Engineer: The target is large ribosomal subunit protein eL14 from Schizosaccharomyces pombe.

Target sequence: MEGFKRYVEVGRVVLVTKGEYTGKLAVIVDIVDHKRALIDSPCSEFPRQVIRYGSVVLTHIVMKLPRGARSGIVAKKWKAQDVCNKWASSAWAKKLEAKKVRSQLNDFDRFAVMRLKKQRREQVNVAVAKALKA

Starting binder: HLSPMDLEALDFMAWLAEAIQEDDPDEAYEKMQIRLERFMERLDEQGPESISDEIFDRFMGALLRFNEKVWEKWDAEEAAEAASQ

Folding the sequences together gives this model.
Amino acid sequence: MEGFKRYVEVGRVVLVTKGEYTGKLAVIVDIVDHKRALIDSPCSEFPRQVIRYGSVVLTHIVMKLPRGARSGIVAKKWKAQDVCNKWASSAWAKKLEAKKVRSQLNDFDRFAVMRLKKQRREQVNVAVAKALKA
Amino acid sequence: HLSPMDLEALDFMAWLAEAIQEDDPDEAYEKMQIRLERFMERLDEQGPESISDEIFDRFMGALLRFNEKVWEKWDAEEAAEAASQ
């Protein structure tokens, strides 16, 4: 019984994947029910909110945090435990940042990248089909 | 040319597609989280360049779709239970 609840826990850092705050990090402050958590972030534009677990992906980062911690305590603990640097140093964060940079290329660069990406996508699609048959 | 991390991501994607079809959503979600943690640990060890950007983007899409489908399954189960009352 101990393994399942361990991943959805107070102090778990999550990546928001849907809605207005997509790409922002937050931390679980409290568990509302089996579908939803109360999350908060020290980012100035991120309101403390209830979110469905389907709208986040759990990261490997767990910070020490009292249940129900107020936003001020969240911000203090987040900074003290260096959550942003832990995330930024991860390969996951680096891949996401690289994707963001690619999306900012100018029109000519975007056309060239689009052609190469199409060629790679065809190779990936073949590999995926092969893997699924095995 | 596919790297070992590329192949692992592709295998994980195939597993994600199958798991949502067959497993209880609670069990599927737990198994996904365990595997994801191990995958990300290995990615950290090998470095961000060890997986191609295209395969990583496809993997992230598969992960997000899996997450959404698990929660849709839970919602559907609750709706079916309510309708049977």

Analyst: Every structure and binding outcome here is predicted rather than measured.

Engineer: The first trial is D to N at position 53, in binder helix 3, where the aspartate forms salt bridges with target K95 and R102. What happens?

Analyst: The variant is less likely to bind, by the model, so the starting design remains the incumbent. N53 only hydrogen-bonds to K95, and binder D57 also loses its bridge to R102. This basic patch probably needs a negative charge.

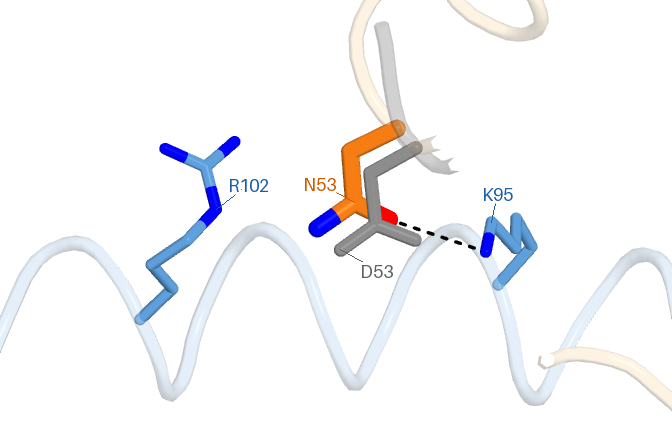
D to N at position 53, with the old side chain gray, the new one orange, and target K95 and R102 blue. These views use one predicted model apiece and draw its polar contacts as dashes; the text follows the consensus of the predictions, so the two can differ.

Engineer: What about E to D at position 30 with Q to N at position 33? These helix 2 residues rest against target F4 and L58, respectively.

Analyst: The model rates binding about equally likely, and the incumbent stays. D30 hydrogen-bonds to the backbone of target R6, while N33 touches Y7 and L58. Shorter side chains of similar chemistry seem tolerated.

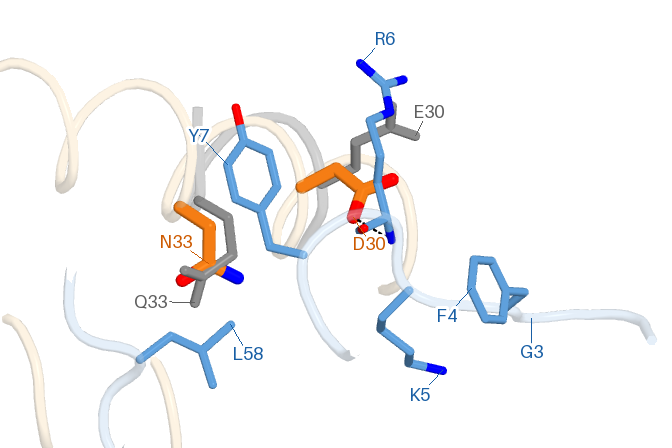
E to D at position 30 and Q to N at position 33, near target F4, R6, Y7 and L58.

Engineer: And E to Y at position 30 with E to D at position 54? E30 lies against target F4, and E54, in helix 3, grazes target R120.

Analyst: Binding is less likely, by the model, so neither is kept. Y30 still meets F4, D54 has no stable contact, and the binder shifts on the target. Either mutation could be responsible.

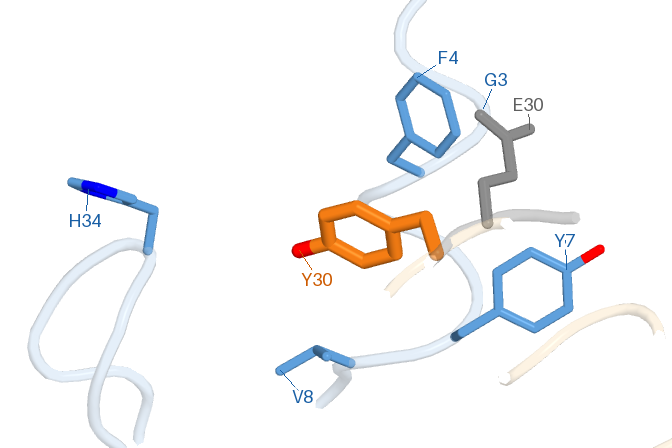
E to Y at position 30, near target F4, Y7 and H34.

Engineer: Next is I to E at position 34 with E to I at position 37, both in helix 2. I34 leans on target Y7, which E37 only brushes.

Analyst: This pair is more likely to bind, by the model, and becomes the incumbent. E34 keeps the Y7 contact and adds a salt bridge to target R6, while I37 nestles against Y7, T59 and H60. The swap plausibly puts charge and hydrophobic bulk where each has a partner, though their contributions aren't separated.

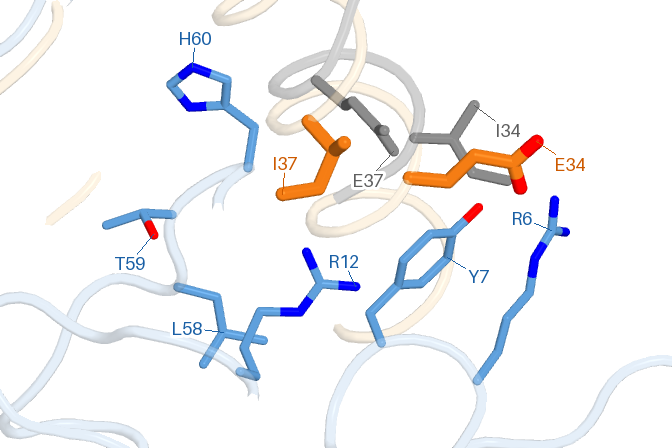
I to E at position 34 and E to I at position 37, near target R6, Y7, T59 and H60.

Engineer: How about E to D at position 30 with E to Y at position 68? E30 now skims target G3, F4 and R6, and E68, in helix 3, skims K18.

Analyst: The predicted chance of binding hardly moves, so the incumbent stands. D30 grazes target K5 and H34, and Y68 grazes K18. Both positions appear peripheral in this design.

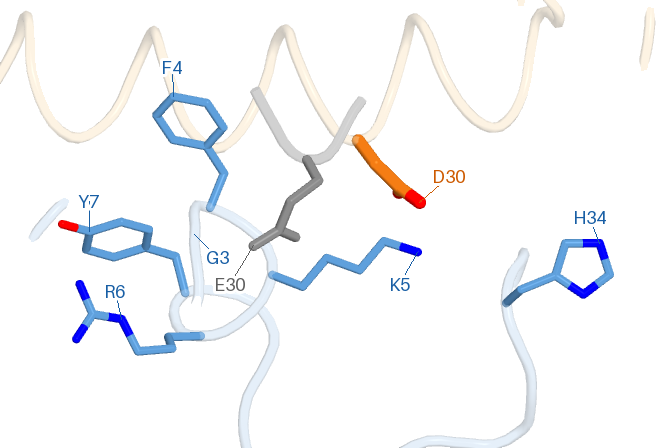
E to D at position 30, near target G3, F4, K5, R6 and H34.

Engineer: What does W to D at position 71 do? This helix 3 tryptophan covers target K35, R52, Y53 and G54.

Analyst: It makes the design far more likely to bind, by the model, and is carried forward. D71 forms a salt bridge with R52 and a hydrogen bond to the G54 backbone, while binder W74 gains contact with Y53. A small carboxylate probably complements the arginine and exposed backbone better than a bulky ring.

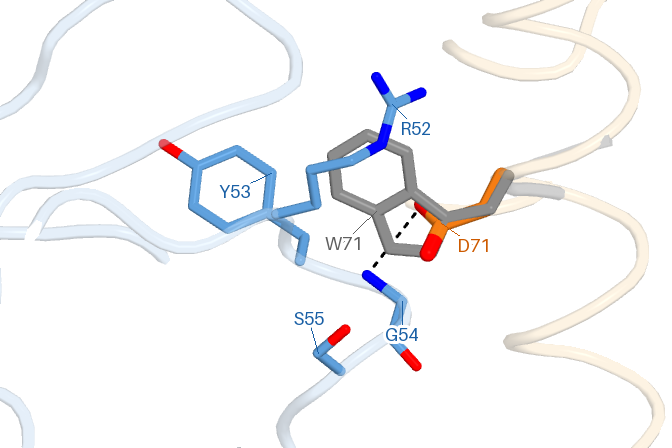
W to D at position 71, near target R52, Y53 and G54, with the old binder overlaid on the new pose.

Engineer: Also in helix 3, take F to M at position 59 with N to L at position 67. F59 touches target W92, while N67 touches target G54 and hydrogen-bonds to the V56 backbone.

Analyst: By the model, binding becomes more likely, and both join the incumbent. M59 still meets W92, and L67 keeps G54 but gives up the hydrogen bond. Binder Q33 gains one to the backbone of target Y7. Nonpolar fit may improve, but the contacts don't show which mutation helps.

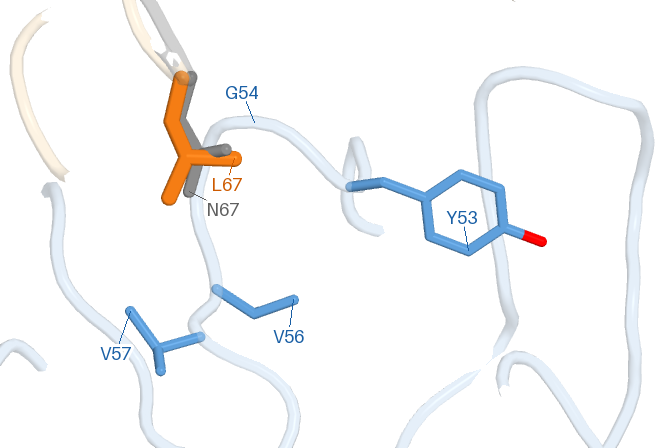
N to L at position 67, near target G54, V56 and V57.

Engineer: Then Q to I at position 33 with D to E at position 75? Q33 has that backbone bond and touches target Y7 and L58. D75, in helix 3, pairs with target R52.

Analyst: That design is far less likely to bind, by the model, and is dropped. No reliable binding arrangement emerges, so there are no new contacts to interpret, and neither mutation can be singled out.

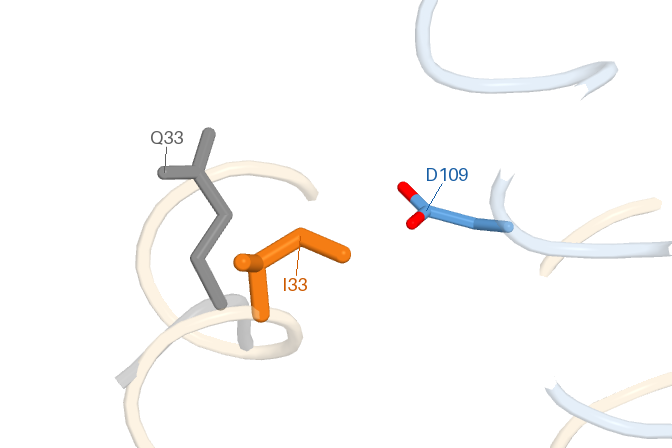
Q to I at position 33, with target D109 drawn and the old binder overlaid on the new pose.

Engineer: What about E to S at position 68, where the glutamate now rests against target K18?

Analyst: The model finds it about as likely to bind, and E68 stays. Serine hydrogen-bonds to K18, while binder D71 loses its salt bridge to target R52. Position 68 seems not to need a charge.

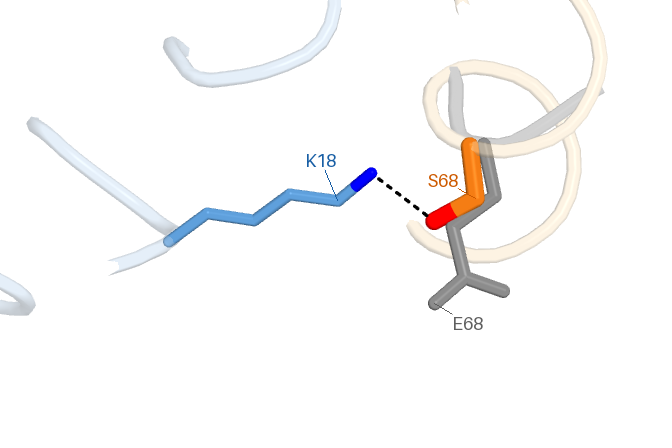
E to S at position 68, beside target K18.

Engineer: And S to N at position 84, at the end of helix 3, with no lasting target contact?

Analyst: Predicted binding is essentially unchanged, as is the incumbent. N84 finds no steady partner either, presumably because it lies outside the interface.

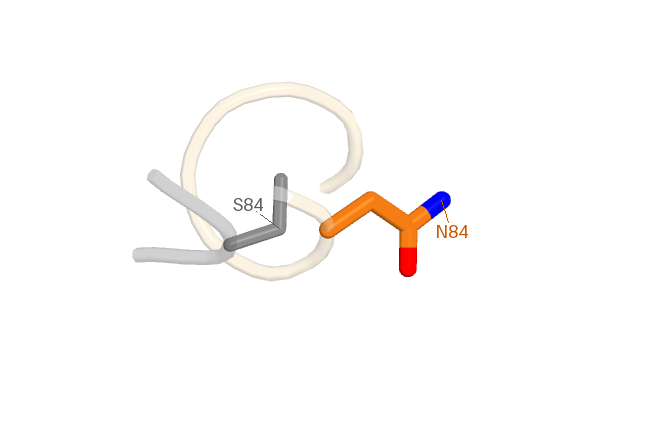
S to N at position 84, with no target residue close enough to draw.

Engineer: Next is E to Y at position 78, in helix 3. The glutamate forms salt bridges with target K35 and R36.

Analyst: Binding is about equally likely, by the model, so E78 remains. Tyrosine loses both bridges and only brushes K35. Those bridges may add little, as is common for ion pairs exposed to water.

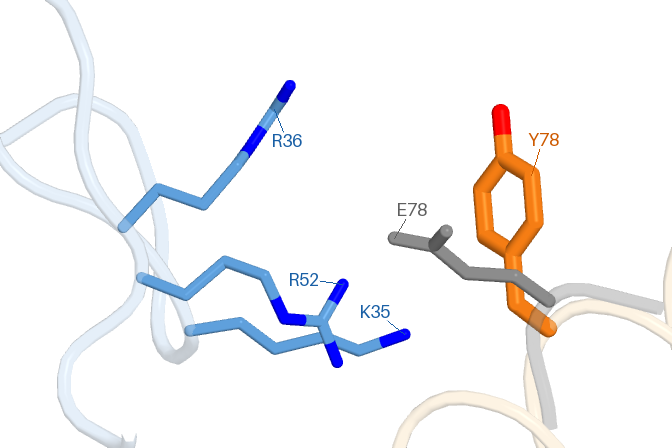
E to Y at position 78, near target K35, R36 and R52.

Engineer: How does S to W at position 52 fare with D to W at position 57? S52, in the loop before helix 3, grazes target K95. D57 touches target K99 and bridges to R102.

Analyst: The model makes binding far less likely, and neither is kept. W52 still only grazes K95. W57 spreads across target L96, K99, V101, Q104, L105 and F108, but the R102 bridge and several helix 2 contacts disappear. The added bulk or lost charge may pull the binder out of position.

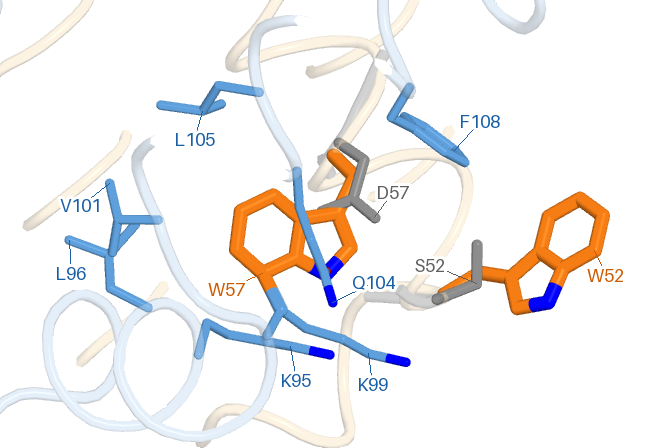
S to W at position 52 and D to W at position 57, near target K95, K99 and F108, with the old binder overlaid on the new pose.

Engineer: Consider L to Q at position 67 with W to L at position 74. L67 touches target G54, and W74, further along helix 3, lies against target H34, K35 and Y53.

Analyst: This variant is less likely to bind, by the model, so the incumbent holds. Q67 hydrogen-bonds to target T17 and the V56 backbone, but L74 reaches only K35. Losing the broad ring, or placing a polar group at 67, may outweigh the new bonds.

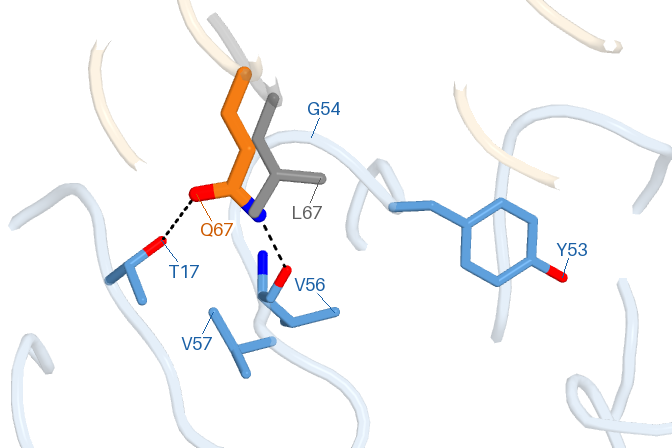
L to Q at position 67, near target T17, G54 and V56.

Engineer: What of F to H at position 56 with L to I at position 67? F56, in helix 3, sits against target W92, K95 and L96, and L67 against G54.

Analyst: The modelled likelihood of binding falls, and both are set aside. H56 retains only K95, while I67 still meets G54. Polar histidine probably suits the hydrophobic patch less well, though isoleucine, a poorer helix former than leucine, could contribute.

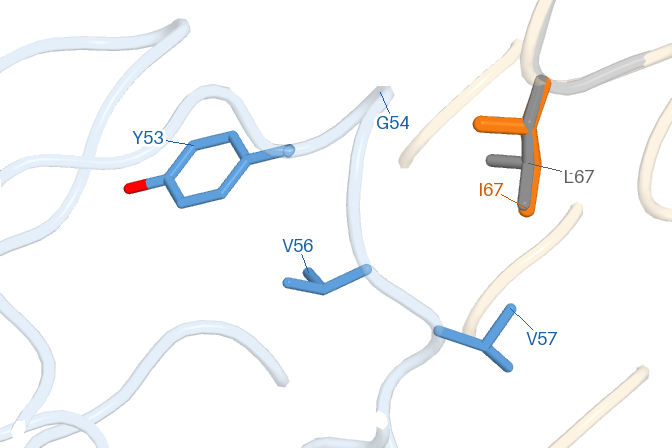
L to I at position 67, near target G54 and V56, with the old binder overlaid on the new pose.

Engineer: And Q to A at position 33? The glutamine contacts target Y7 and L58 and hydrogen-bonds to the Y7 backbone.

Analyst: It is slightly more likely to bind, by the model, and becomes the incumbent. A33 keeps only a packing contact with Y7, but binder Y29 reaches L58, and binder E30 touches target K5 and bonds to the R6 backbone. A small side chain may let its neighbours settle closer.

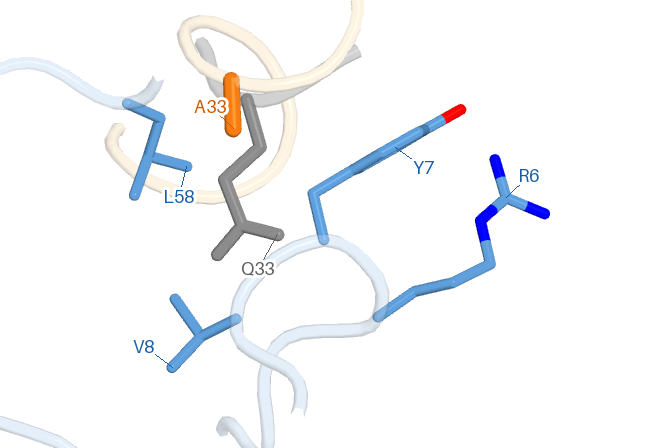
Q to A at position 33, near target R6, Y7 and L58.

Engineer: Now D to H at position 26 with E to Q at position 34, in helix 2. D26 bridges to target K5 and touches target H34, while binder E34 bridges to target R6 and touches Y7.

Analyst: By the model, binding is far less likely, so the incumbent stays. The binder has no dependable placement. Removing both acids facing this basic loop is a plausible cause, but their effects can't be separated.

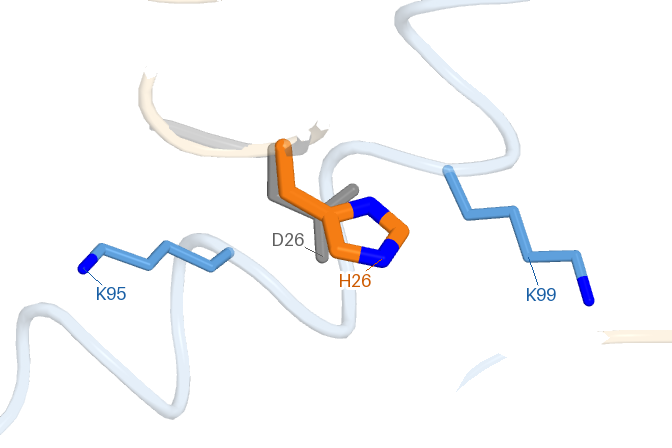
D to H at position 26, with target K95 and K99 drawn and the old binder overlaid on the new pose.

Engineer: What about W to L at position 74 with E to M at position 78? W74 covers target H34, K35 and Y53, and E78 pairs with K35.

Analyst: The model calls this slightly less likely to bind, and it isn't kept. L74 touches only K35, which M78 scarcely reaches, and binder D71 loses its hydrogen bonds to target R52 and G54. Both trials with L74 fare worse, hinting that the ring matters, though neither isolates it.

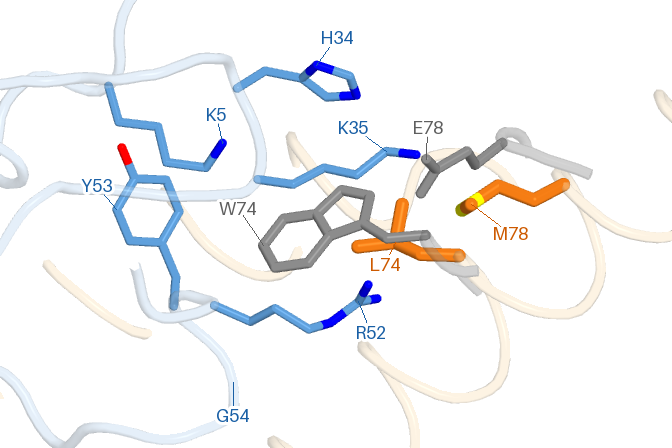
W to L at position 74 and E to M at position 78, near target H34, K35 and Y53.

Engineer: And E to D at position 30 with D to Y at position 53? E30 touches target K5 and R6 and bonds to the R6 backbone. D53 bridges to target K95 and R102.

Analyst: Binding becomes far less likely, by the model, with no trustworthy arrangement, so neither is adopted. I suspect the lost charge at 53, since asparagine there also hurts and earlier designs tolerate D30. However, E30 is now more engaged, so shortening it could matter too.

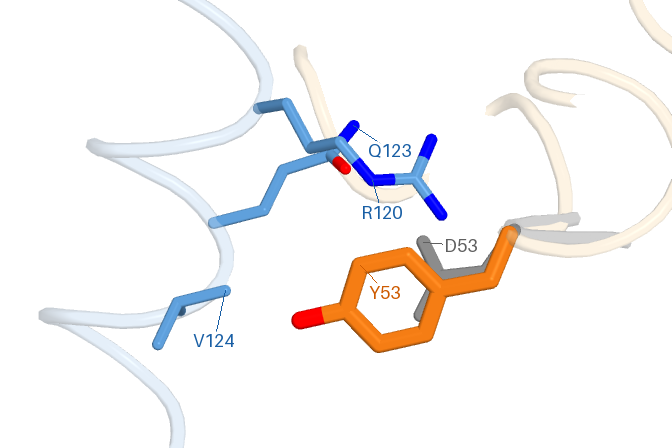
D to Y at position 53, with target R120, Q123 and V124 drawn and the old binder overlaid on the new pose.

Engineer: Which design ranks best overall?

Analyst: The incumbent carrying A33, E34, I37, M59, L67 and D71, which is far more likely to bind than the start, by the model.

Its sequence: HLSPMDLEALDFMAWLAEAIQEDDPDEAYEKMAERLIRFMERLDEQGPESISDEIFDRMMGALLRFLEKVDEKWDAEEAAEAASQ

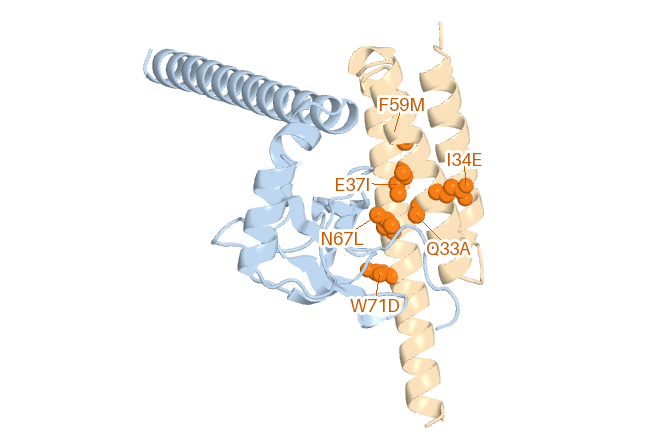
The whole final complex, with the target pale blue, the binder pale orange, and side chains that differ from the start as orange spheres.

Engineer: What does this target want from a binder?

Analyst: The predictions favor a hydrophobic centre flanked by acids. Binder L36, F39, M40, L43, F56, M59 and M60 gather around target W92, while binder I37 meets target Y7 and H60. Around them, binder D53 and D57 face target K95 and R102, binder D26 and E34 face target K5 and R6, and binder D71 and D75 face target R52. Single mutations give the clearest support for aspartate at 53 and 71, and a slight preference for alanine at 33. Paired mutations suggest, less firmly, leucine at 67 and large aromatic rings at 56 and 74. Positions 68, 78 and 84 tolerate some change.

The predictions argue against neutralizing 53 or placing tryptophan at 71. They also disfavor removing the acids at 26 and 34 together, tryptophans at both 52 and 57, and combining I33 with E75. Matching the local charge and shape appears to count for more than adding contacts.